The target was an iron chaperone from Lactococcus, or possibly one domain of it.

Target sequence: MTAEDYYATLDSSQDPHVLALRKLIMENAQVEELIAWSMPTFKLKATGKNFLSIKATKKFVSLYIFQDKGGDSVQQEIIFDTFKDYAPSTGGGGQMITVRFDYKKNLPEQLLKDFIQFQVKAVTEK

Starting minibinder sequence: SIDELMDLLSEEVEKMTLEEVQEMFEEVQELWDEFEKYGEDEISEEAFDFIEEFLDDAFQYLIGEIQDREAEQQ

The two are predicted to dock like this:
Amino acid sequence: MTAEDYYATLDSSQDPHVLALRKLIMENAQVEELIAWSMPTFKLKATGKNFLSIKATKKFVSLYIFQDKGGDSVQQEIIFDTFKDYAPSTGGGGQMITVRFDYKKNLPEQLLKDFIQFQVKAVTEK
Amino acid sequence: SIDELMDLLSEEVEKMTLEEVQEMFEEVQELWDEFEKYGEDEISEEAFDFIEEFLDDAFQYLIGEIQDREAEQQ
């Protein structure tokens, strides 16, 4: 399955949010897009590591934000504060942080743009 | 609650090998795909949303565990 195959499966309720999120990632980071875990996954070219993934569900689109093992508590606090209205979660493990964008609400495009640029800097300057 | 379910899941995953975690991840994917096709018609909207959030948390947790364990093998 290719990333284009994944996006072709979306319905009209999902398309506006999912494709906008993809566009924001592609425009604000130097990434290679591939399929991992049956979802679009973006690797940063500078690090060669997984940076973000998109998981489209029936009711919301999730942005999966990758962290190194053990995480970074300061970075986690920043992400949780930045996306406090978007159901941030570690899933109990702390290896990733997810944020969720309900299809019934406007996608916060400027917030996401600013976050992606911030996150690129945060992971490349370690 | 979702937190309680995730605590139970993490306890079980801690006992598993990498291969067992990968098998569980595949099962969760299949369950989630089936659930999204049919589940909304069978239960309340509130119950559907609860299960979607739980599955999303489980999904992200399992991916993180797989990545961490693969990194430790290097």
């Amino acid at each position: 399955m290719t990333a284009e195959d994944y996006y072709a499966t979306l319905d009209s309720s999902q398309d506006p949010h999912v494709l906008a999120l993809r566009k924001l990632i592609m425009e604000n980071a130097q990434v290679e897009e591939l399929i991992a875990w049956s979802m679009p996954t973006f690797k940063l070219k500078a690090t060669g590591k997984n940076f973000l993934s998109i998981k489209a569900t029936k009711k919301f689109v999730s942005l999966y934000i990758f962290q190194d093992k053990g995480g970074d508590s300061v970075q986690q606090e920043i992400i949780f504060d930045t996306f406090k209205d978007y159901a941030p979660s570690t899933g109990g493990g702390g290896q990733m942080i997810t944020v969720r964008f309900d299809y019934k609400k406007n996608l916060p495009e400027q917030l996401l743009k600013d976050f992606i640029q911030f996150q690129v800097k945060a992971v490349t300057e370690k | 609650s979702i937190d309680e379910l995730m605590d139970l899941l993490s306890e079980e995953v801690e006992k598993m090998t990498l291969e067992e975690v990968q098998e569980m991840f595949e099962e969760v994917q299949e369950l989630w795909d089936e659930f999204e096709k049919y589940g909304e018609d069978e239960i309340s909207e509130e119950a559907f949303d609860f299960i979607e959030e739980f599955l999303d948390d489980a999904f992200q947790y399992l991916i993180g565990e797989i990545q961490d364990r693969e990194a430790e093998q290097q």

All structures and effects on binding described here were predicted by a model, not measured at the bench.

Trial 1 introduced L31→A + W32→L + E36→N into the binder. L31 made no steady contact, W32 lay against target K55 and T57, and E36 touched target T57 and hydrogen-bonded with K58. The variant was predicted to bind more weakly than the starting design. L32 reached only K55 and N36 only K58, so reduced coverage of T57 may have contributed.

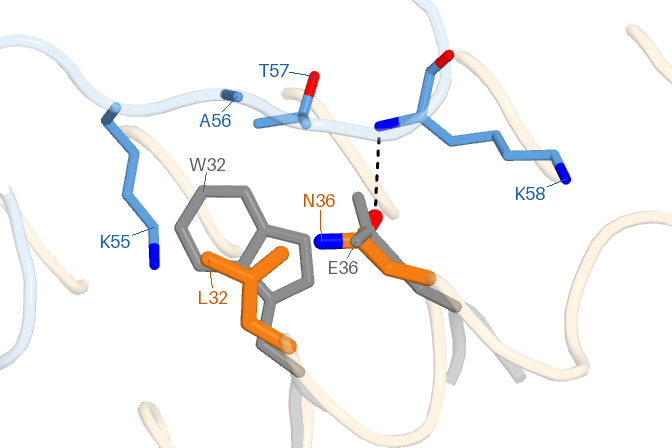
E36→N and W32→L near target K55, T57 and K58, with old side chains gray, new ones orange and target residues blue. Here and below, any dashes link polar atoms that lie close in one sampled model; a bond that most other predictions lack is treated as absent in the text.

Trial 2 tested Q60→M + D68→E. Q60 had nestled among target Y64, T90 and M96, hydrogen-bonding to T98 and the S89 backbone, while D68 hydrogen-bonded to target Q95. Predicted affinity fell. Methionine made broader contact, but both positions lost their hydrogen bonds, suggesting that extra packing did not compensate for polar pairing.

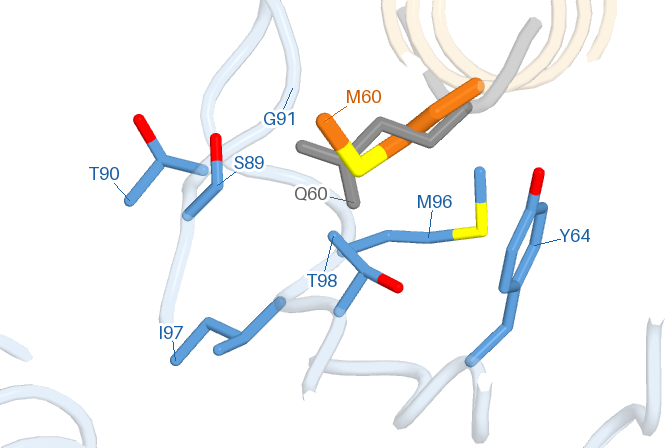
Q60→M among target Y64, S89, T90, M96 and T98.

Trial 3 combined Q29→D + F35→L + E36→N. Q29 had hydrogen-bonded to target S38, F35 had no regular partner, and E36 met target T57 and K58. This design ranked better and became the current lead. D29 kept the S38 bond and added a salt bridge to target K55, a plausible benefit, although no mutation was isolated. N36 only grazed the target, and L35 stayed clear of it.

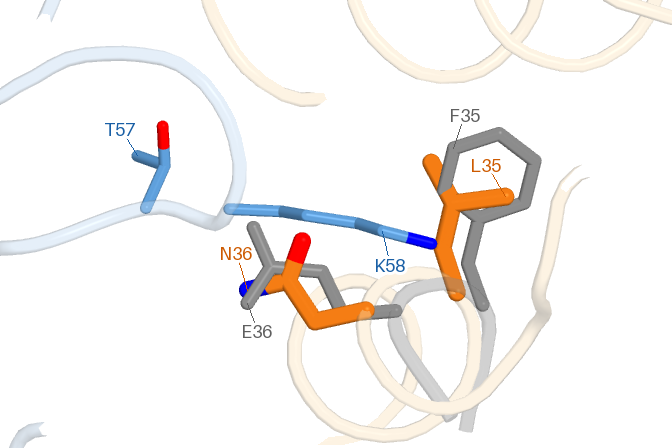
E36→N and F35→L beside target T57 and K58.

Trial 4 applied E40→M + E52→Y + D68→E to the current lead, in which E40 lacked a steady contact, E52 rested on target F60 and D68 on target Q95. The set was predicted to be very harmful. The binder could not be placed with confidence, leaving no contacts to explain the loss.

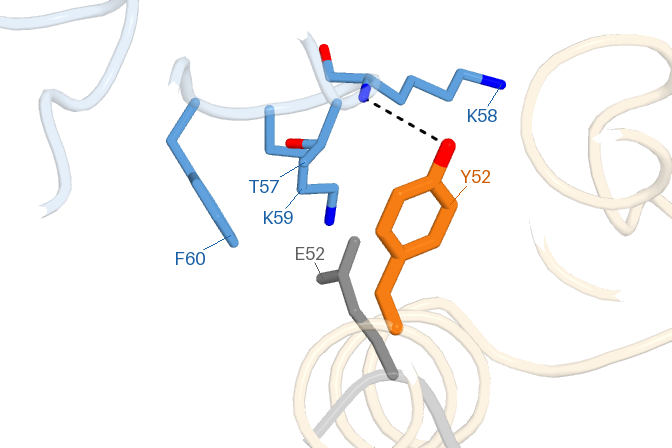
E52→Y near target T57, K58, K59 and F60.

In trial 5, the mutations were F48→L + A71→V + E72→D. F48 had leaned on target K58 and K59, A71 had no partner, and E72 formed a salt bridge with target K69. The variant ranked worse. L48 and D72 retained those partners, though binder D29 lost its bridge to target K55. Leucine may have covered the lysines' hydrocarbon stems less well than an aromatic ring.

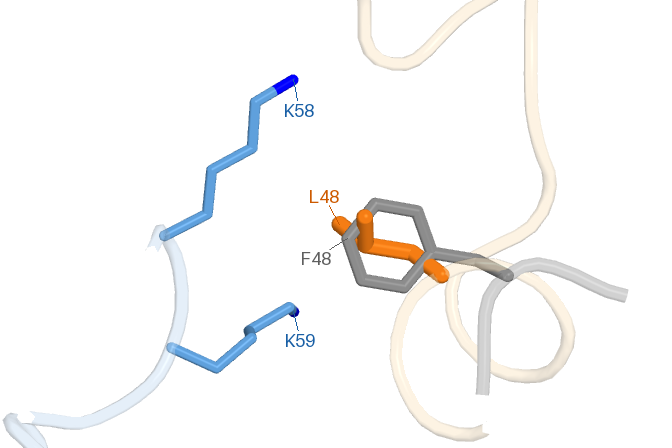
F48→L against target K58 and K59.

Trial 6 paired Y38→V + F48→Q. The backbone of Y38 had hydrogen-bonded to target K58, and F48 contacted both K58 and K59. Predicted affinity dropped sharply. V38 preserved the backbone bond, but Q48 merely brushed K58, again consistent with a preference for a large nonpolar side chain at binder position 48.

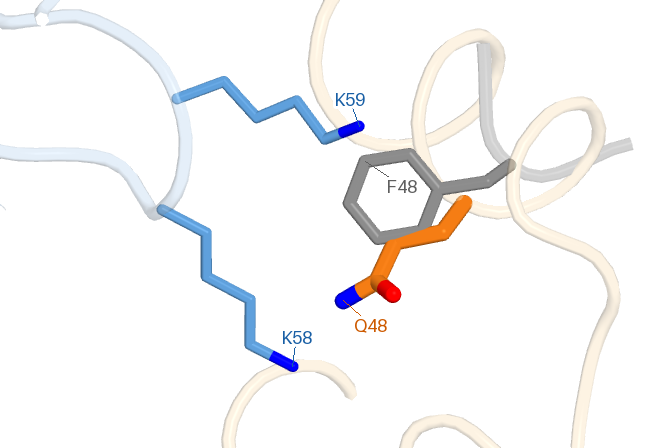
F48→Q next to target K58 and K59.

Trial 7 examined E52→Y + Q67→R, where E52 had touched target F60, and Q67 target W37 and F66. The design was predicted to bind much more weakly. Both replacements kept those contacts, Y52 adding a hydrogen bond to target T57 and R67 one to target Q95, so the local contacts did not account for the result. Tyrosine at 52 had now featured in two large losses, and either mutation made the binder less negative opposite a lysine-rich surface.

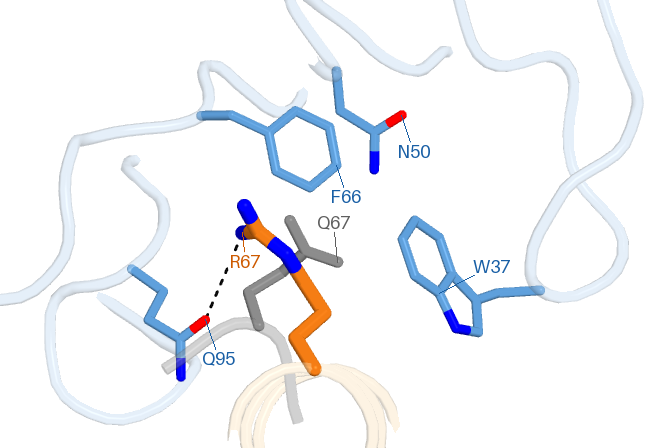
Q67→R near target W37, N50, F66 and Q95.

Trial 8 made E40→M + Q67→M. E40 had no lasting contact, while Q67 sat against target W37 and F66. Predicted affinity rose, and this variant became the current lead. M40 settled onto target K58 and K59, and M67 spanned W37, F66 and Q95. Flexible, nonpolar methionine probably suited both lysine stems and aromatic rings, though the two contributions could not be separated. Its presence at 40 here also made it a less likely culprit in trial 4.

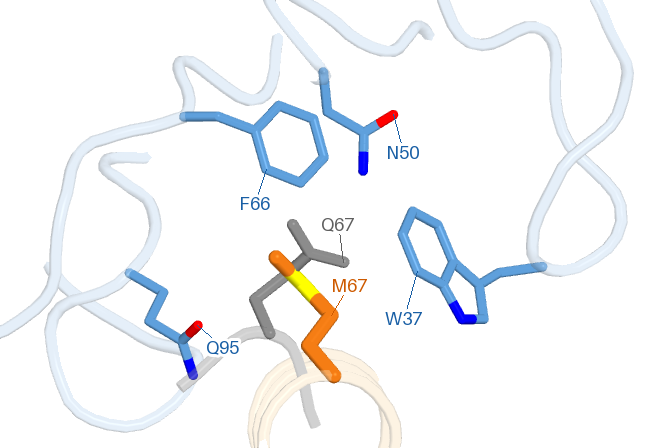
Q67→M beside target W37, N50, F66 and Q95.

Trial 9 comprised D29→Q + D68→Y. D29 had hydrogen-bonded to target S38 and paired with K55; D68 had hydrogen-bonded to target Q95 and paired with K69. The variant ranked far worse. Q29 kept only the S38 bond, and Y68 lay against target G93 and Q95 without polar bonds. Lost polar pairing and added bulk at 68 were possible causes.

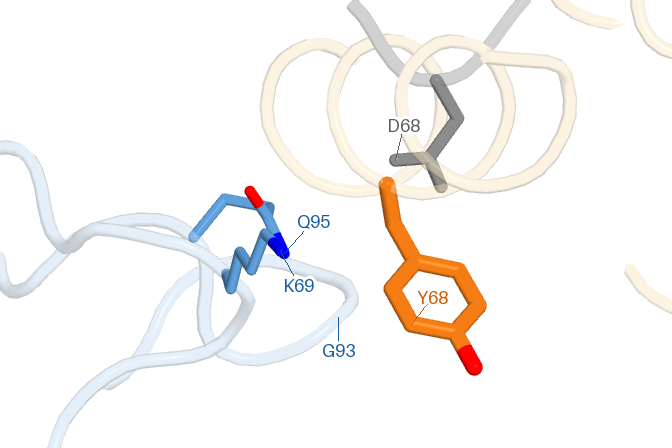
D68→Y near target K69, G93 and Q95.

Trial 10 tested N36→Q + I63→Q. N36 had contacted target T57 and K58, hydrogen-bonding to the latter's backbone, and I63 was seated on target W37 and M96. The predicted effect was severely harmful. No reliable binding arrangement emerged, so any explanation was tentative, but a polar amide would be a poor match for the hydrophobic patch beneath I63.

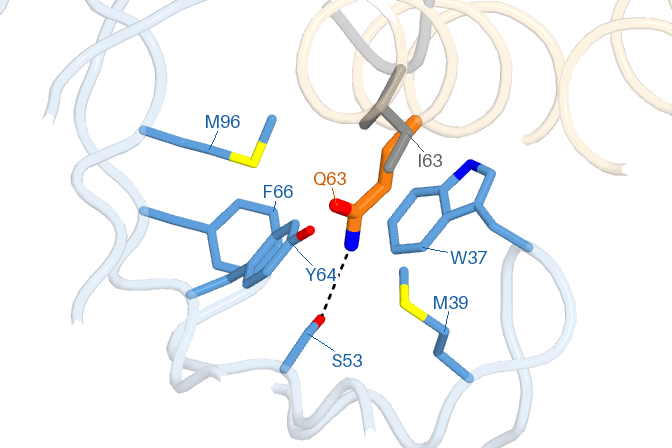
I63→Q among target W37, M39, Y64, F66 and M96.

Trial 11 introduced N36→Y + D56→W. N36 had engaged target T57 and K58, and D56 formed a salt bridge with target R100. Predicted affinity fell steeply. Y36 held the K58 backbone bond but left T57. W56 spread across target K55, T57, F60, S62, T98 and R100 at the cost of the salt bridge, while binder M40 and F48 lost target K59. The bulky rings may have displaced neighboring contacts.

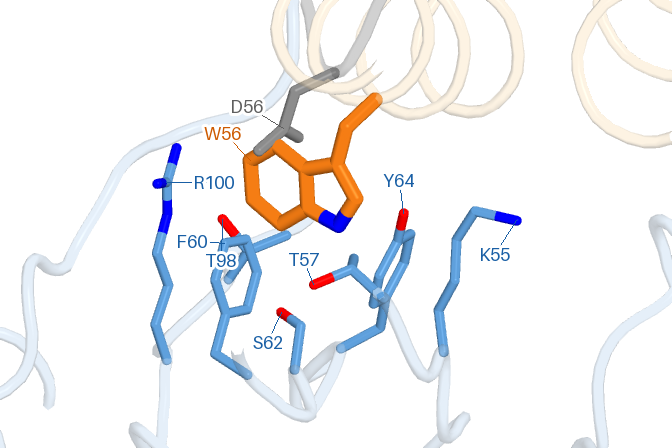
W56 from the D56→W mutation, shown with target K55, F60, T98 and R100.

In trial 12, the binder received F59→R + Q60→S. F59 had covered target M39, K55 and Y64; Q60 lay against target Y64, G91 and M96 and hydrogen-bonded to T98. The pair was predicted to bind far more weakly. R59 hydrogen-bonded to Y64 but brought a positive charge close to K55, and S60 scarcely reached the surface. Repulsion and lost packing probably both mattered.

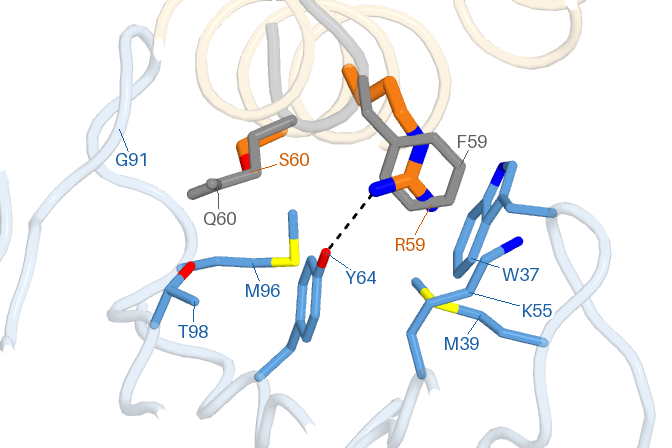
Q60→S and F59→R near target M39, K55, Y64, M96 and T98.

Trial 13 combined E26→D + W32→Y + D68→N. E26 had no steady partner, W32 rested on target K55 and T57, and D68 bonded with target K69 and Q95. The design was predicted to bind more tightly and took over as the current lead. Y32 retained both contacts, unlike the earlier leucine, and N68 hydrogen-bonded to K69 and Q95, while D26 made no contact. Binder E45 and E52 gained salt bridges to target K59 and R100, respectively, which may have helped. The bridge from binder D29 to target K55 disappeared, suggesting that it was dispensable.

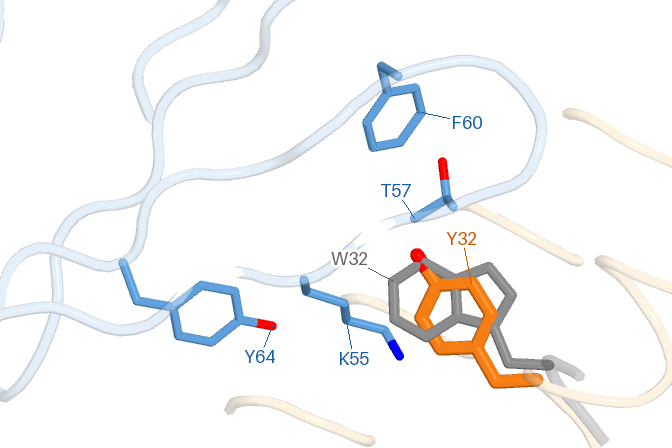
W32→Y beside target K55, T57, F60 and Y64.

Trial 14 made E14→D + Q22→R + Y38→E, at positions that had no steady target contact in the current lead. The ranking was essentially unchanged, and the mutations were not kept. None of the new side chains engaged the target, which probably explained the tolerance, although binder M40 lost contact with target K58 and K59.

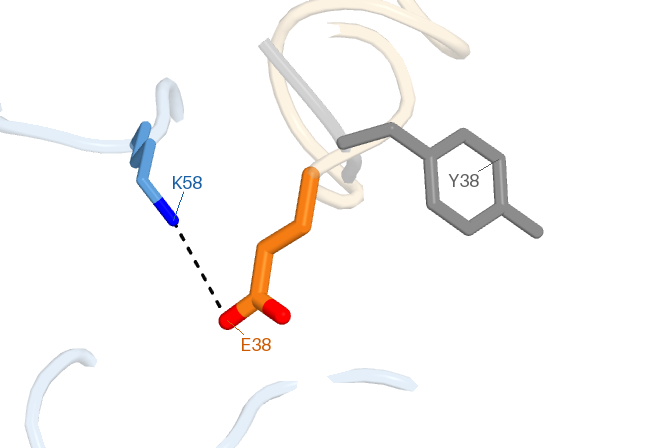
Y38→E near target K58.

Trial 15 paired A47→E + G64→A. A47 had no partner, and the G64 backbone hydrogen-bonded to target Q95. These mutations were predicted to be harmless but offered no gain, so the current lead stood. A64 touched target G92 and Q95 in place of the backbone bond, and E47 made no contact. Small gains and losses may have cancelled.

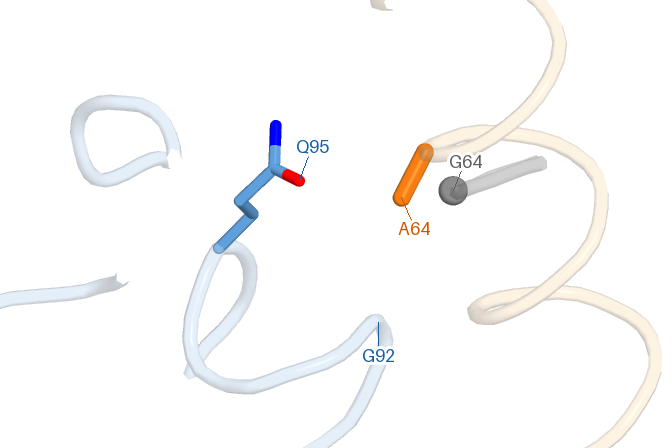
G64→A next to target G92 and Q95.

Trial 16 tested E34→F + Y38→E + G64→A. Of the original residues, only G64 had a steady contact, its backbone bond to target Q95. The variant ranked much worse. A64 touched Q95, while F34 and E38 stayed off the target, so the contacts offered little explanation. Since Y38→E and G64→A had each been tolerated in other combinations, suspicion fell on E34→F, possibly an exposed hydrophobic ring, or on the three together.

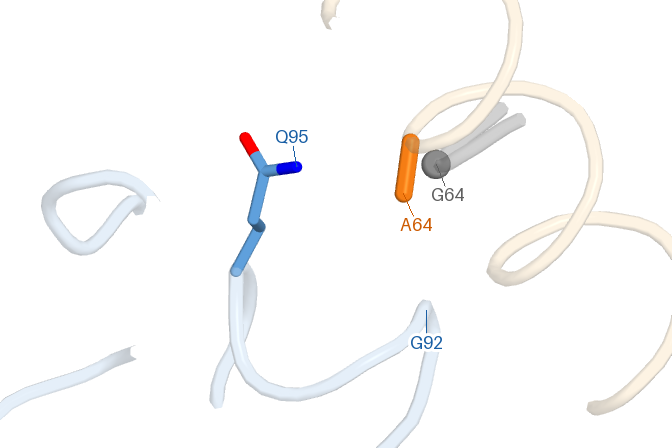
G64→A with target G92 and Q95.

Trial 17 introduced F25→H + E45→Q + D56→E. F25 had lain against target W37, while E45 and D56 formed salt bridges with target K59 and R100, respectively. Predicted affinity declined. H25 stayed on W37 and hydrogen-bonded to its backbone, and E56 kept the R100 bridge, but Q45 only skimmed K59. Losing that charge pair was one plausible cause.

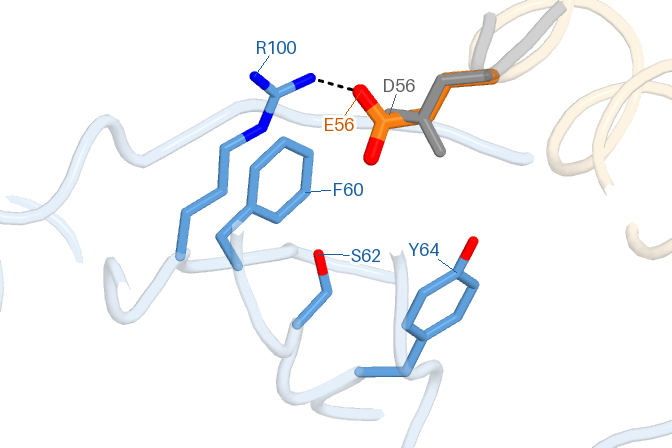
D56→E near target F60, S62, Y64 and R100.

The best design was that of trial 13, carrying E26→D + Q29→D + W32→Y + F35→L + E36→N + E40→M + Q67→M + D68→N. It ranked far better than the starting design, and its interface was predicted with confidence.

Final sequence: SIDELMDLLSEEVEKMTLEEVQEMFDEVDELYDELNKYGMDEISEEAFDFIEEFLDDAFQYLIGEIMNREAEQQ

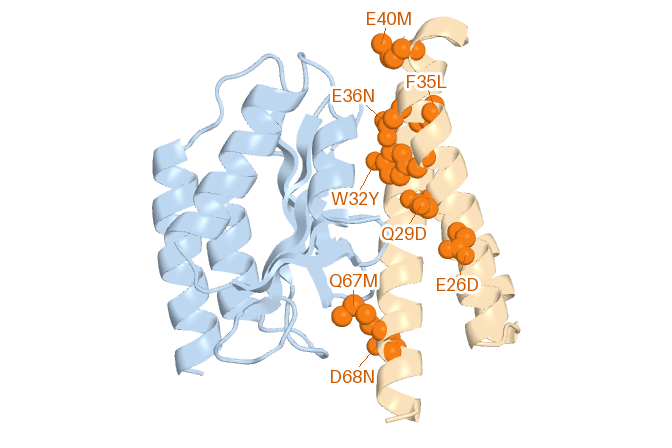
The final complex, with the target pale blue, the binder pale orange and side chains differing from the start as orange spheres.

Overall, the predictions favored an interface carried by the binder's second and third helices, although the mutations always came in groups and single-position preferences remained inferences. Nonpolar binder residues F25, F59, I63 and M67 covered the target patch of W37, M39, Y64, F66 and M96. An aromatic at binder position 32 suited target K55 and T57, while M40 and F48 suited the stems of target K58 and K59. Acidic binder residues were favored opposite positive charges, with E45 and D49 facing target K59, and E52 and D56 facing target R100. Compact polar side chains at binder positions 29, 36 and 68 supplied hydrogen bonds to target S38, the K58 backbone, and K69 and Q95, respectively, and glutamine was preferred at binder position 60. The predictions argued against bulky aromatics at binder positions 36, 52, 56 and 68, polar replacements at 48 and 63, and a positive charge near target K55.